# A phenylalanine loop and its neighbours: recognition of an SMI1/KNR4 family protein by a nanobody

The most distinctive residue of this site is a phenylalanine in a surface loop of the target, followed at once by a tyrosine. The target is an SMI1/KNR4 family protein from Eubacteriales, and the binder is a nanobody of 124 residues. Every structure, gain, loss and tie described here was computed; none was measured. Numbering runs sequentially along each chain, not by an antibody scheme.

Target: MKSIEWKRPDKPINREDIAKVEQIFGASFPEDYVNCIQLYHGGKAKPNGVDLNGNVRVFAKLLSFLDDSFYNIVNTYINNKDRFMDGIYPFAIDPGGNYFCFDFRKDKNNPTIVFWNHEIAVNASDYDPEDLKRFSLEEAQERAMEKVCNSFSELLGMLHD

Starting nanobody: QVQLVESGGGLVQAGDSLRVSCAGSGFPFDAHLFGWFRQAPGKEREFVASIDNNDFELYADSVRGRFTISRDNAESMMYLQMNSLKPEDTAVYYCAARKVGVNFKMAPKDYDYWGQGTQVTVSS

Backbone model:
């Protein structure tokens, strides 16, 4: 199993820091993610390639729990929340401004991982049913996401050069 | 006084490379996030690339793989290396800077300071 190097992580955080974000989201993060981010939040992954539906996506950087980070996890969610479906929370970013997200919609204890494409994502003011032809807003928002895998640990096991 | 000054624009052929530069002064350069935007005639100003104070790079899809943003904090310079240029890359290129904050890095409204722009023209 390949080891992941986390380049330039932010200063370590504790479980109390993480619990504040969980309270804001109304979700409990999986333990494997919590164990990783205590040391490595804000870190850039190496290797970082992810095969997804015939493309290579880049798992570039964990979002940061620091309030003053340019890539703070809470602010990332707040700035995009009207384009996310309920139960979808970002935790990492790619080089194009897309997100890897936890998907809690089917299991609040065992979220899956989805890739969220910011160029496809829509909110209510952007939505035009004529252009999308027979898509509801929820269906249009679903189209912005691709399932990656079933856990954070599985995602890390997929990373390659 | 805060200043951002672009340079290095010009006329090139499709397939050529060009490097544009942005010199910053009057603010703590090493604490800022920098971006490049571009505006073609008749179009809105659009995001090209950004680099934060920890060297994390973002790119618009249209330039990813061809353009590279970089910064030199010691010289207070930011750069955009543009390879494999296409006629569609023709635009005025603007550098921009923002303080640490909580917003998107891909919209013009997210940036506090702007340069005057430098023209890049790519002929077929």
């Amino acid at each position: 199993m390949k080891s992941i190097e986390w380049k330039r992580p932010d200063k370590p955080i504790n479980r109390e820091d993480i619990a504040k974000v969980e309270q804001i989201f109304g979700a409990s993060f999986p333990e494997d993610y919590v164990n990783c981010i205590q040391l490595y939040h804000g870190g850039k992954a190496k290797p970082n390639g992810v095969d997804l539906n015939g493309n290579v996506r880049v798992f570039a950087k964990l979002l940061s729990f620091l309030d003053d980070s340019f890539y703070n996890i809470v602010n990332t969610y707040i700035n995009n929340k009207d384009r996310f479906m309920d139960g979808i929370y970002p935790f990492a970013i790619d080089p194009g401004g897309n997100y890897f997200c936890f998907d809690f919609r089917k299991d609040k204890n065992n979220p899956t991982i989805v890739f969220w494409n910011h160029e496809i994502a829509v909110n209510a003011s952007d939505y035009d049913p004529e252009d999308l032809k027979r898509f509801s807003l929820e269906e249009a928002q679903e189209r912005a996401m691709e399932k990656v895998c079933n856990s954070f640990s599985e995602l890390l096991g997929m990373l390659h050069d | 006084q805060v200043q951002l000054v672009e340079s290095g624009g010009g006329l090139v052929q499709a397939g050529d490379s060009l490097r544009v530069s942005c010199a910053g002064s009057g603010f703590p350069f090493d604490a800022h996030l920098f971006g490049w935007f571009r505006q073609a005639p008749g179009k809105e100003r659009e995001f090209v690339a950004s680099i934060d104070n920890n060297d994390f790079e973002l790119y618009a899809d249209s330039v990813r793989g061809r353009f590279t943003i970089s910064r030199d904090n010691a010289e207070s310079m930011m750069y955009l290396q543009m390879n494999s240029l296409k006629p569609e890359d023709t635009a005025v290129y603007y550098c921009a800077a923002r303080k640490v904050g909580v917003n998107f890095k891909m919209a013009p409204k997210d940036y506090d300071y702007w340069g005057q722009g430098t023209q890049v023209t790519v002929s077929s």

In the starting model, the nanobody's L33, D52, N53, R98, V100 and K105 gathered around the target's F70. Its second loop (CDR2) also reached the target's R8 and a strand surface beside Y71, while its third loop (CDR3) ran toward a helix carrying N79. Each round below was compared with the reference, the best design up to that point.

## The arginine edge and the phenylalanine

The first round combined S50M/N54D/D55N/G101I. In the binder, N54 hydrogen-bonded to the target's R8 through both backbone and side chain, and D55 formed a salt bridge with the same arginine. S50 lay near target Y71, and G101 near target S69. Relative to the reference, predicted affinity was much lowered, and the reference stayed. The model gave no dependable placement, so no new contacts can be read. D55N removed a negative charge facing an arginine, a plausible cost, but the four substitutions cannot be separated.

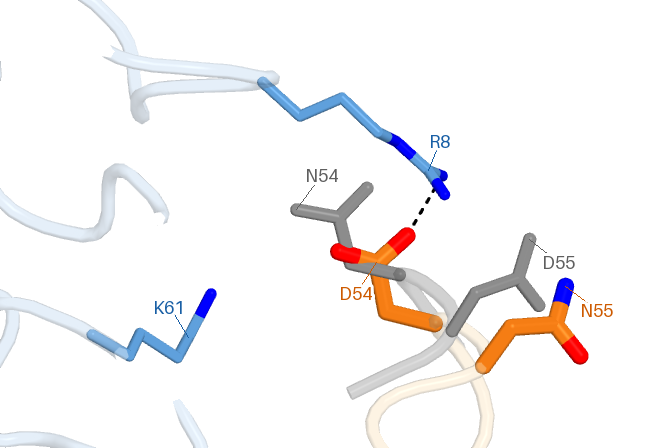
Close-up of N54D and D55N near target residues R8 and K61, with old side chains gray, new ones orange and the target blue. In every panel, a dashed line is a polar contact in that particular model; the discussion ignores those that don't recur across predictions.

The second round tested L33M alone. L33, in the binder's first loop (CDR1), rested against the target's F70. Against the target, the L33M form was predicted to perform far worse than the reference, which was kept. Again no reliable pose emerged. Both side chains are apolar, so the contacts do not explain the size of the drop; methionine's longer, more flexible chain may have suited the space less well.

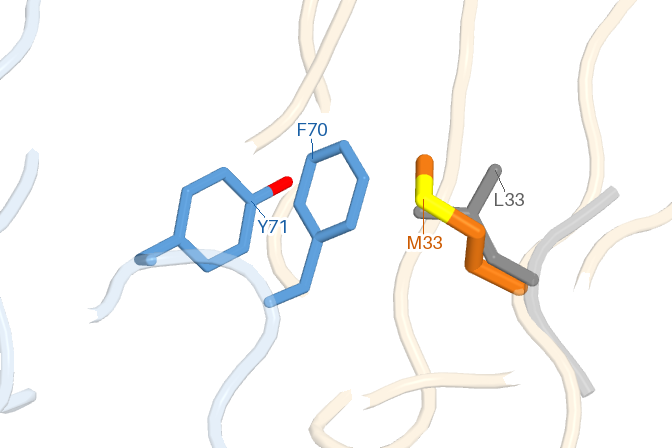
Close-up of L33M near target residues F70 and Y71.

The third round tested N54R, at the CDR2 position that held target R8 by backbone and side-chain hydrogen bonds. Benchmarked against the reference, the variant ranked higher for predicted binding and became the new reference. R54 kept both kinds of hydrogen bond to R8, added a side-chain bond to the backbone of target P9, and formed a salt bridge with target D10. The binder's R98 lost its packing on F70. The new charge pairing with D10 probably outweighed having two arginines close together.

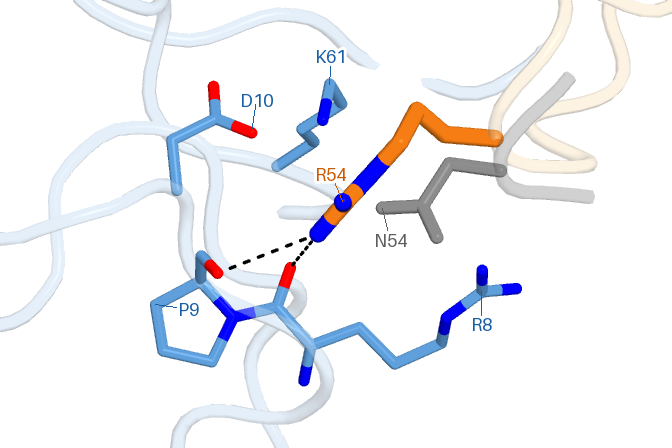
Close-up of N54R near target residues R8, P9, D10 and K61.

## The third loop, from glycine to helix

The fourth round tested M106L. In the reference, M106 of CDR3 lay against the target's G96. Relative to the reference, this binder's predicted affinity was much lowered, and the change was dropped. No trustworthy pose was available for comparison. Leucine is also apolar but shorter and branched, so shape rather than polarity may have been the difficulty.

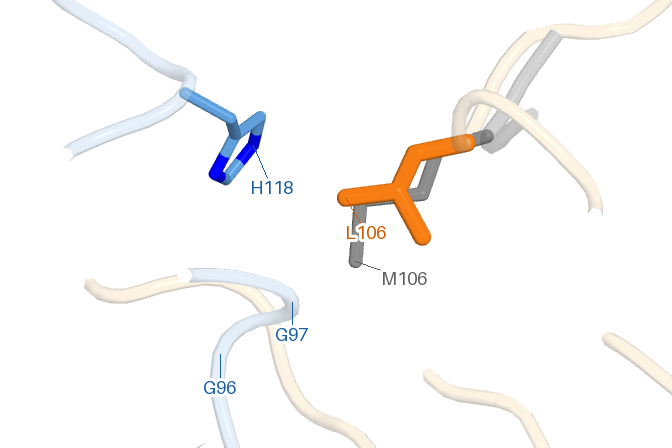
Close-up of M106L near target residues G96, G97 and H118.

The fifth round tested V100R. V100 packed on target residues D68 and F70. Against the target, the V100R form was predicted to perform worse than the reference, which stayed in place. R100 gained a salt bridge with D68 and still touched F70, and the binder's R98 packed on F70 again, while V102 lost its backbone hydrogen bond to target N79. The added salt bridge evidently did not pay for itself in the prediction; placing a charged chain where a small apolar one had met F70 may have been costly.

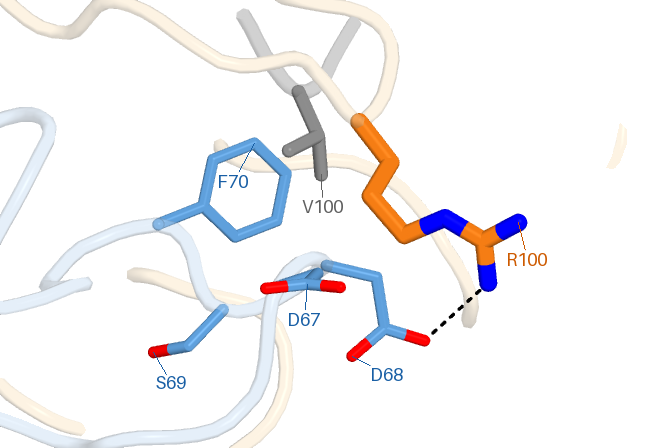
Close-up of V100R near target residues D67, D68, S69 and F70.

The sixth round tested F104N. F104 packed on target Y71, and its backbone hydrogen-bonded to target N79. Benchmarked against the reference, the variant ranked higher for predicted binding and replaced it. N104 gave up the packing on Y71 but kept the backbone bond. Nearby, V100 now touched target S69, V102 exchanged its backbone bond to N79 for packing on that residue, and the side chain of K105 hydrogen-bonded to the backbone of F70. The aromatic ring was apparently dispensable here, perhaps because the backbone made the more useful contact.

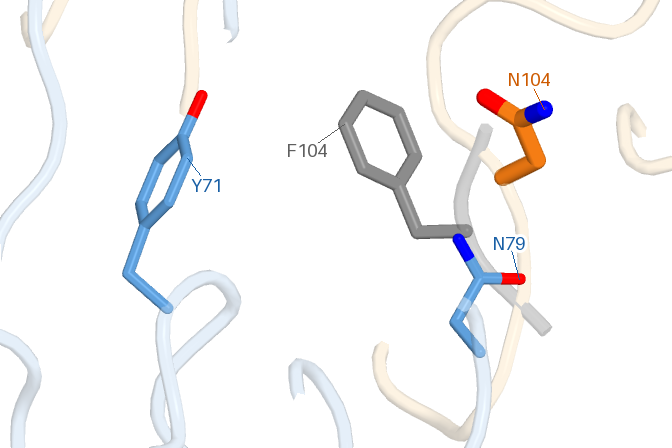
Close-up of F104N near target residues Y71 and N79.

The seventh round tested N103G. N103 met target N79 through a backbone hydrogen bond. Relative to the reference, predicted affinity was much lowered, and N103 was retained. The variant had no dependable pose. Glycine has the same backbone groups, so the contact itself does not explain the loss; its extra flexibility may have unsettled the loop in this setting.

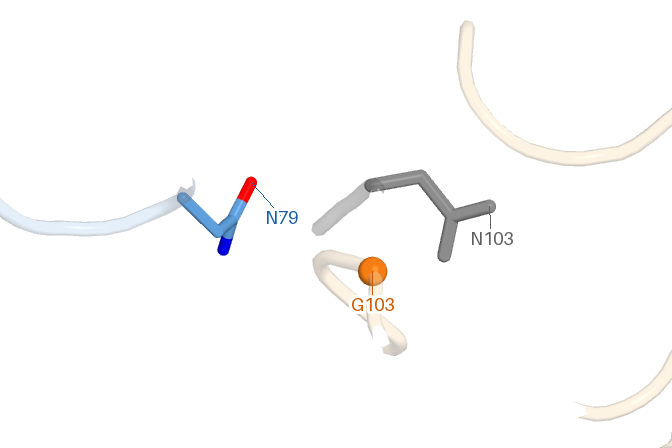
Close-up of N103G, laid onto the earlier design's pose, near target residue N79.

## The strand surface under the second loop

The eighth round combined F56Y/L58S/N104M/D110A. F56 covered target residues K44, A60, K61, Y71 and I93, while L58 packed on Y71, I93 and P95. N104 held N79 by its backbone, and D110 sat near that same target residue. Against the target, this form was predicted to perform far worse than the reference, which was unchanged. No reliable pose could be examined. L58S put a small polar group on a largely apolar patch, a likely handicap, though its share cannot be isolated.

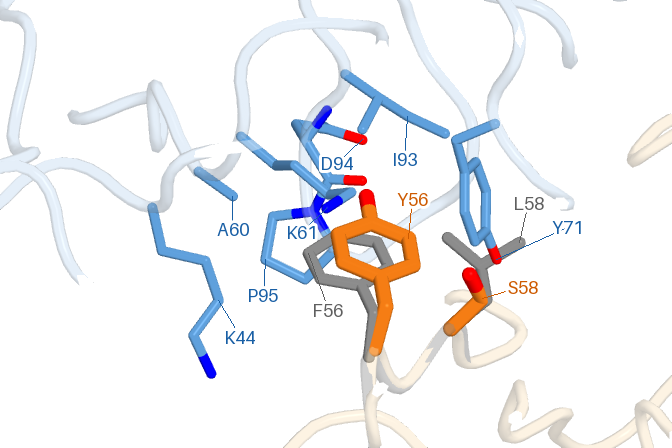
Close-up of F56Y and L58S, laid onto the earlier design's pose, near target residues K44, A60, K61, Y71, I93, D94 and P95.

The ninth round combined L33I/D52S/F56I/L58F. L33 packed on target F70, D52 on F70 and Y71, and F56 and L58 on the strand surface just described. Benchmarked against the reference, the variant ranked much lower for predicted binding and was set aside. Its pose, too, was unreliable. F56I removed an aromatic ring from a broad contact, which may have contributed, but the round does not separate its four changes.

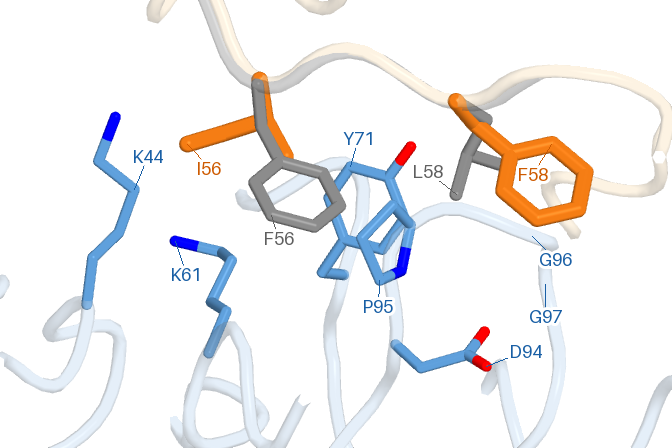
Close-up of F56I and L58F, laid onto the earlier design's pose, near target residues K44, K61, Y71, D94, P95, G96 and G97.

## The third loop against the helix

The tenth round combined K99G/V102I/N103G/K105P. K99 lay near target F70, V102 packed on target N75, I78 and N79, and N103 held N79 through its backbone. K105 packed on F70 and Y71 and hydrogen-bonded to the backbone of F70. Relative to the reference, predicted affinity was raised, and all four substitutions were carried forward. I102 still packed on N75 and I78, G103 kept the backbone bond to N79, and P105 touched only Y71; N104 lost its bond to N79. Since contacts were lost overall, they do not explain the gain. Glycine and proline alter backbone freedom, so a better-suited loop shape is possible.

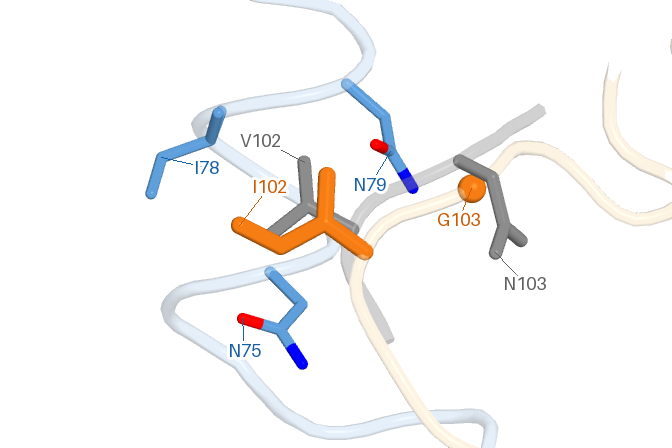
Close-up of V102I and N103G near target residues N75, I78 and N79.

## Both loops revisited

The eleventh round tested E57R. E57, in CDR2, only approached target P95. Against the target, the E57R form was predicted to perform far worse than the reference, and E57 remained. No dependable pose resulted. The contacts offer no explanation; the reversal of charge is the obvious chemical difference.

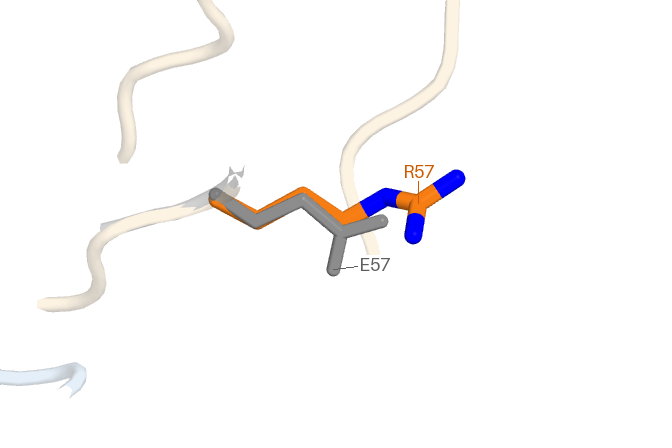
Close-up of E57R, laid onto the earlier design's pose, where no target residue is close enough to be drawn.

The twelfth round combined R54D/V100R/I102V/M106G. R54 held target residues R8, P9 and D10; V100 packed on D68, S69 and F70; I102 on N75 and I78; and M106 on H118. Benchmarked against the reference, the variant ranked much lower for predicted binding and was not adopted. D54 formed salt bridges with target R8 and K44, and a backbone bond to K44, but R100 touched only F70, V102 only N75, and G106 nothing steadily. The binder's G103 also lost its bond to N79, and N53 its packing on F70, though R98 regained contact there. Lost apolar surface in CDR3 may have outweighed the new salt bridges, with no single change to blame.

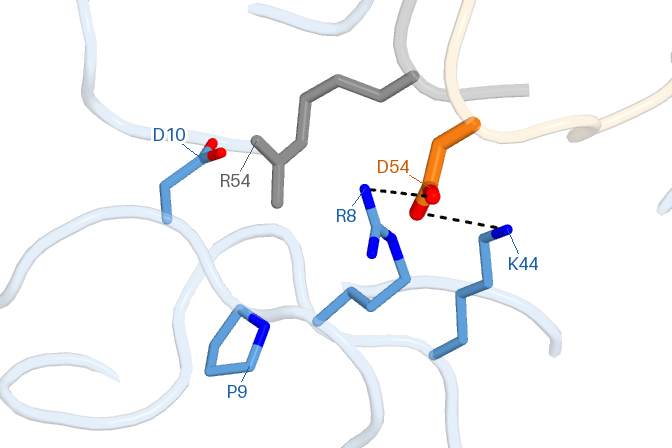
Close-up of R54D near target residues R8, P9, D10 and K44.

The thirteenth round combined R54Y/Y59W/V100M/G103H. R54 and V100 made the contacts just described, Y59 paired backbone to backbone with target P95, and G103 held target N79 by its backbone. Relative to the reference, predicted affinity was much lowered, and the reference stood. W59 and H103 preserved their backbone bonds, but Y54 kept only its backbone bond to R8. M100 no longer touched S69, and the binder's I102 lost I78. Tyrosine carries no positive charge to meet D10, one probable cost among several changes.

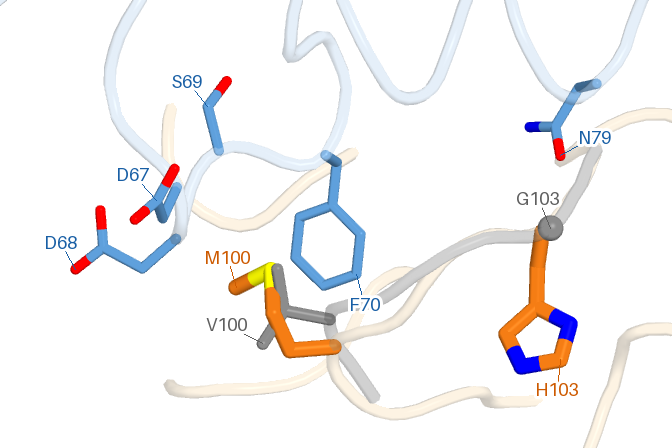
Close-up of V100M and G103H near target residues D67, D68, S69, F70 and N79.

The fourteenth round tested G99H. G99 lay near target F70 without packing firmly on it. Against the target, the G99H form was predicted to perform on a par with the reference, and G99 was kept. H99 made an equally marginal approach, while the neighbouring R98 regained packing on F70. The position seems to lie at the margin of the contact, where side-chain size matters little.

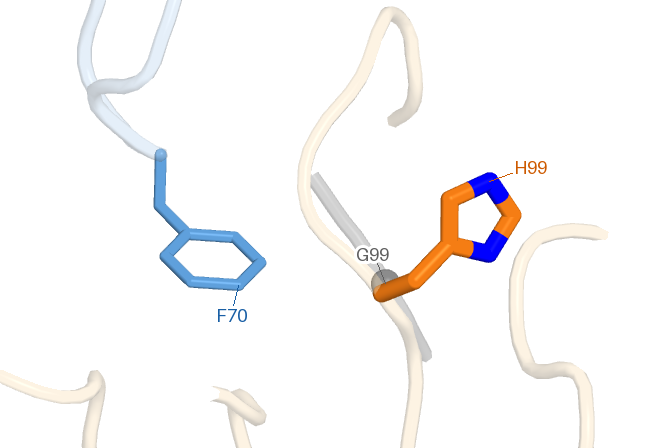
Close-up of G99H near target residue F70.

The fifteenth round combined L58I/Y59Q/R98I/G103A. L58 packed on target Y71, I93 and P95; Y59 and G103 made backbone bonds to P95 and N79; and R98 lay near F70. Benchmarked against the reference, the variant ranked lower for predicted binding, and the reference was retained. I58 shifted toward target G96 and G97 and lost P95, while Q59 and A103 kept their backbone bonds. M106 gained G97, but R54 lost its bond to P9, R64 its packing on P95, and V100 its contact with S69. Weaker cover of P95 may have contributed, although the changes came together.

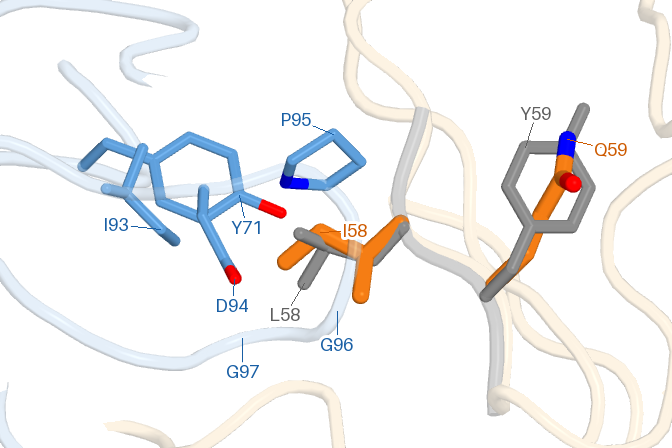
Close-up of L58I and Y59Q near target residues Y71, I93, D94, P95, G96 and G97.

The best design overall was therefore the one reached in the tenth round, carrying N54R/K99G/V102I/N103G/F104N/K105P relative to the start. It was predicted to bind far better than the starting nanobody, with a confidently modelled interface.

Final nanobody: QVQLVESGGGLVQAGDSLRVSCAGSGFPFDAHLFGWFRQAPGKEREFVASIDNRDFELYADSVRGRFTISRDNAESMMYLQMNSLKPEDTAVYYCAARGVGIGNPMAPKDYDYWGQGTQVTVSS

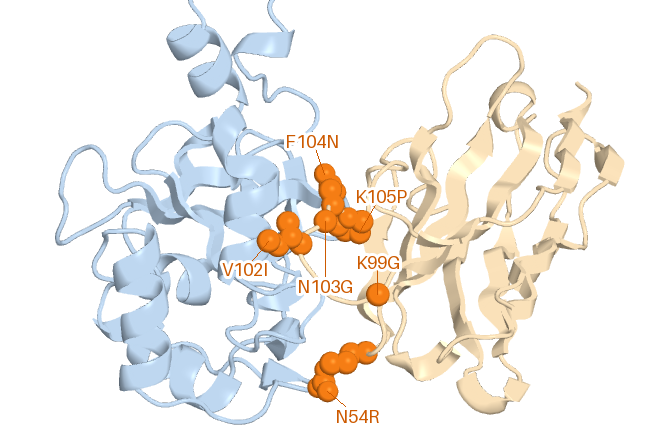
The whole final complex, with the target pale blue, the binder pale orange and the side chains that differ from the start shown as orange spheres.

## What this target wants from a binder

The predictions favor a compact apolar centre around the target's F70 and Y71, with charge kept to the edge. At binder position 33 they favor leucine: methionine alone fell far behind, and isoleucine appeared only in a losing group. Position 100 favors valine, since arginine alone did worse despite its salt bridge. Phenylalanine at 56 and leucine at 58 match the strand surface and P95, though their replacements were tested only in groups.

At the edge, position 54 favors arginine, which can reach target D10 while holding R8 and P9. Aspartate and tyrosine there appeared only in losing combinations. Aspartate at 55 offers a matching charge to R8, but its loss was never tested alone.

Along the helix, the predictions favor isoleucine at 102 within the successful combination, and asparagine over phenylalanine at 104. Position 103 works through its backbone, yet glycine failed alone and succeeded in company, so its value depends on the surrounding loop. Methionine at 106 is favored over leucine, while position 99 accepts glycine or histidine about equally.

What the predictions advise against is reversing the charge at 57, placing arginine at 100, or assuming that an apolar residue can be exchanged for a similar one. A new salt bridge is no guarantee of a better design when it disturbs the apolar centre.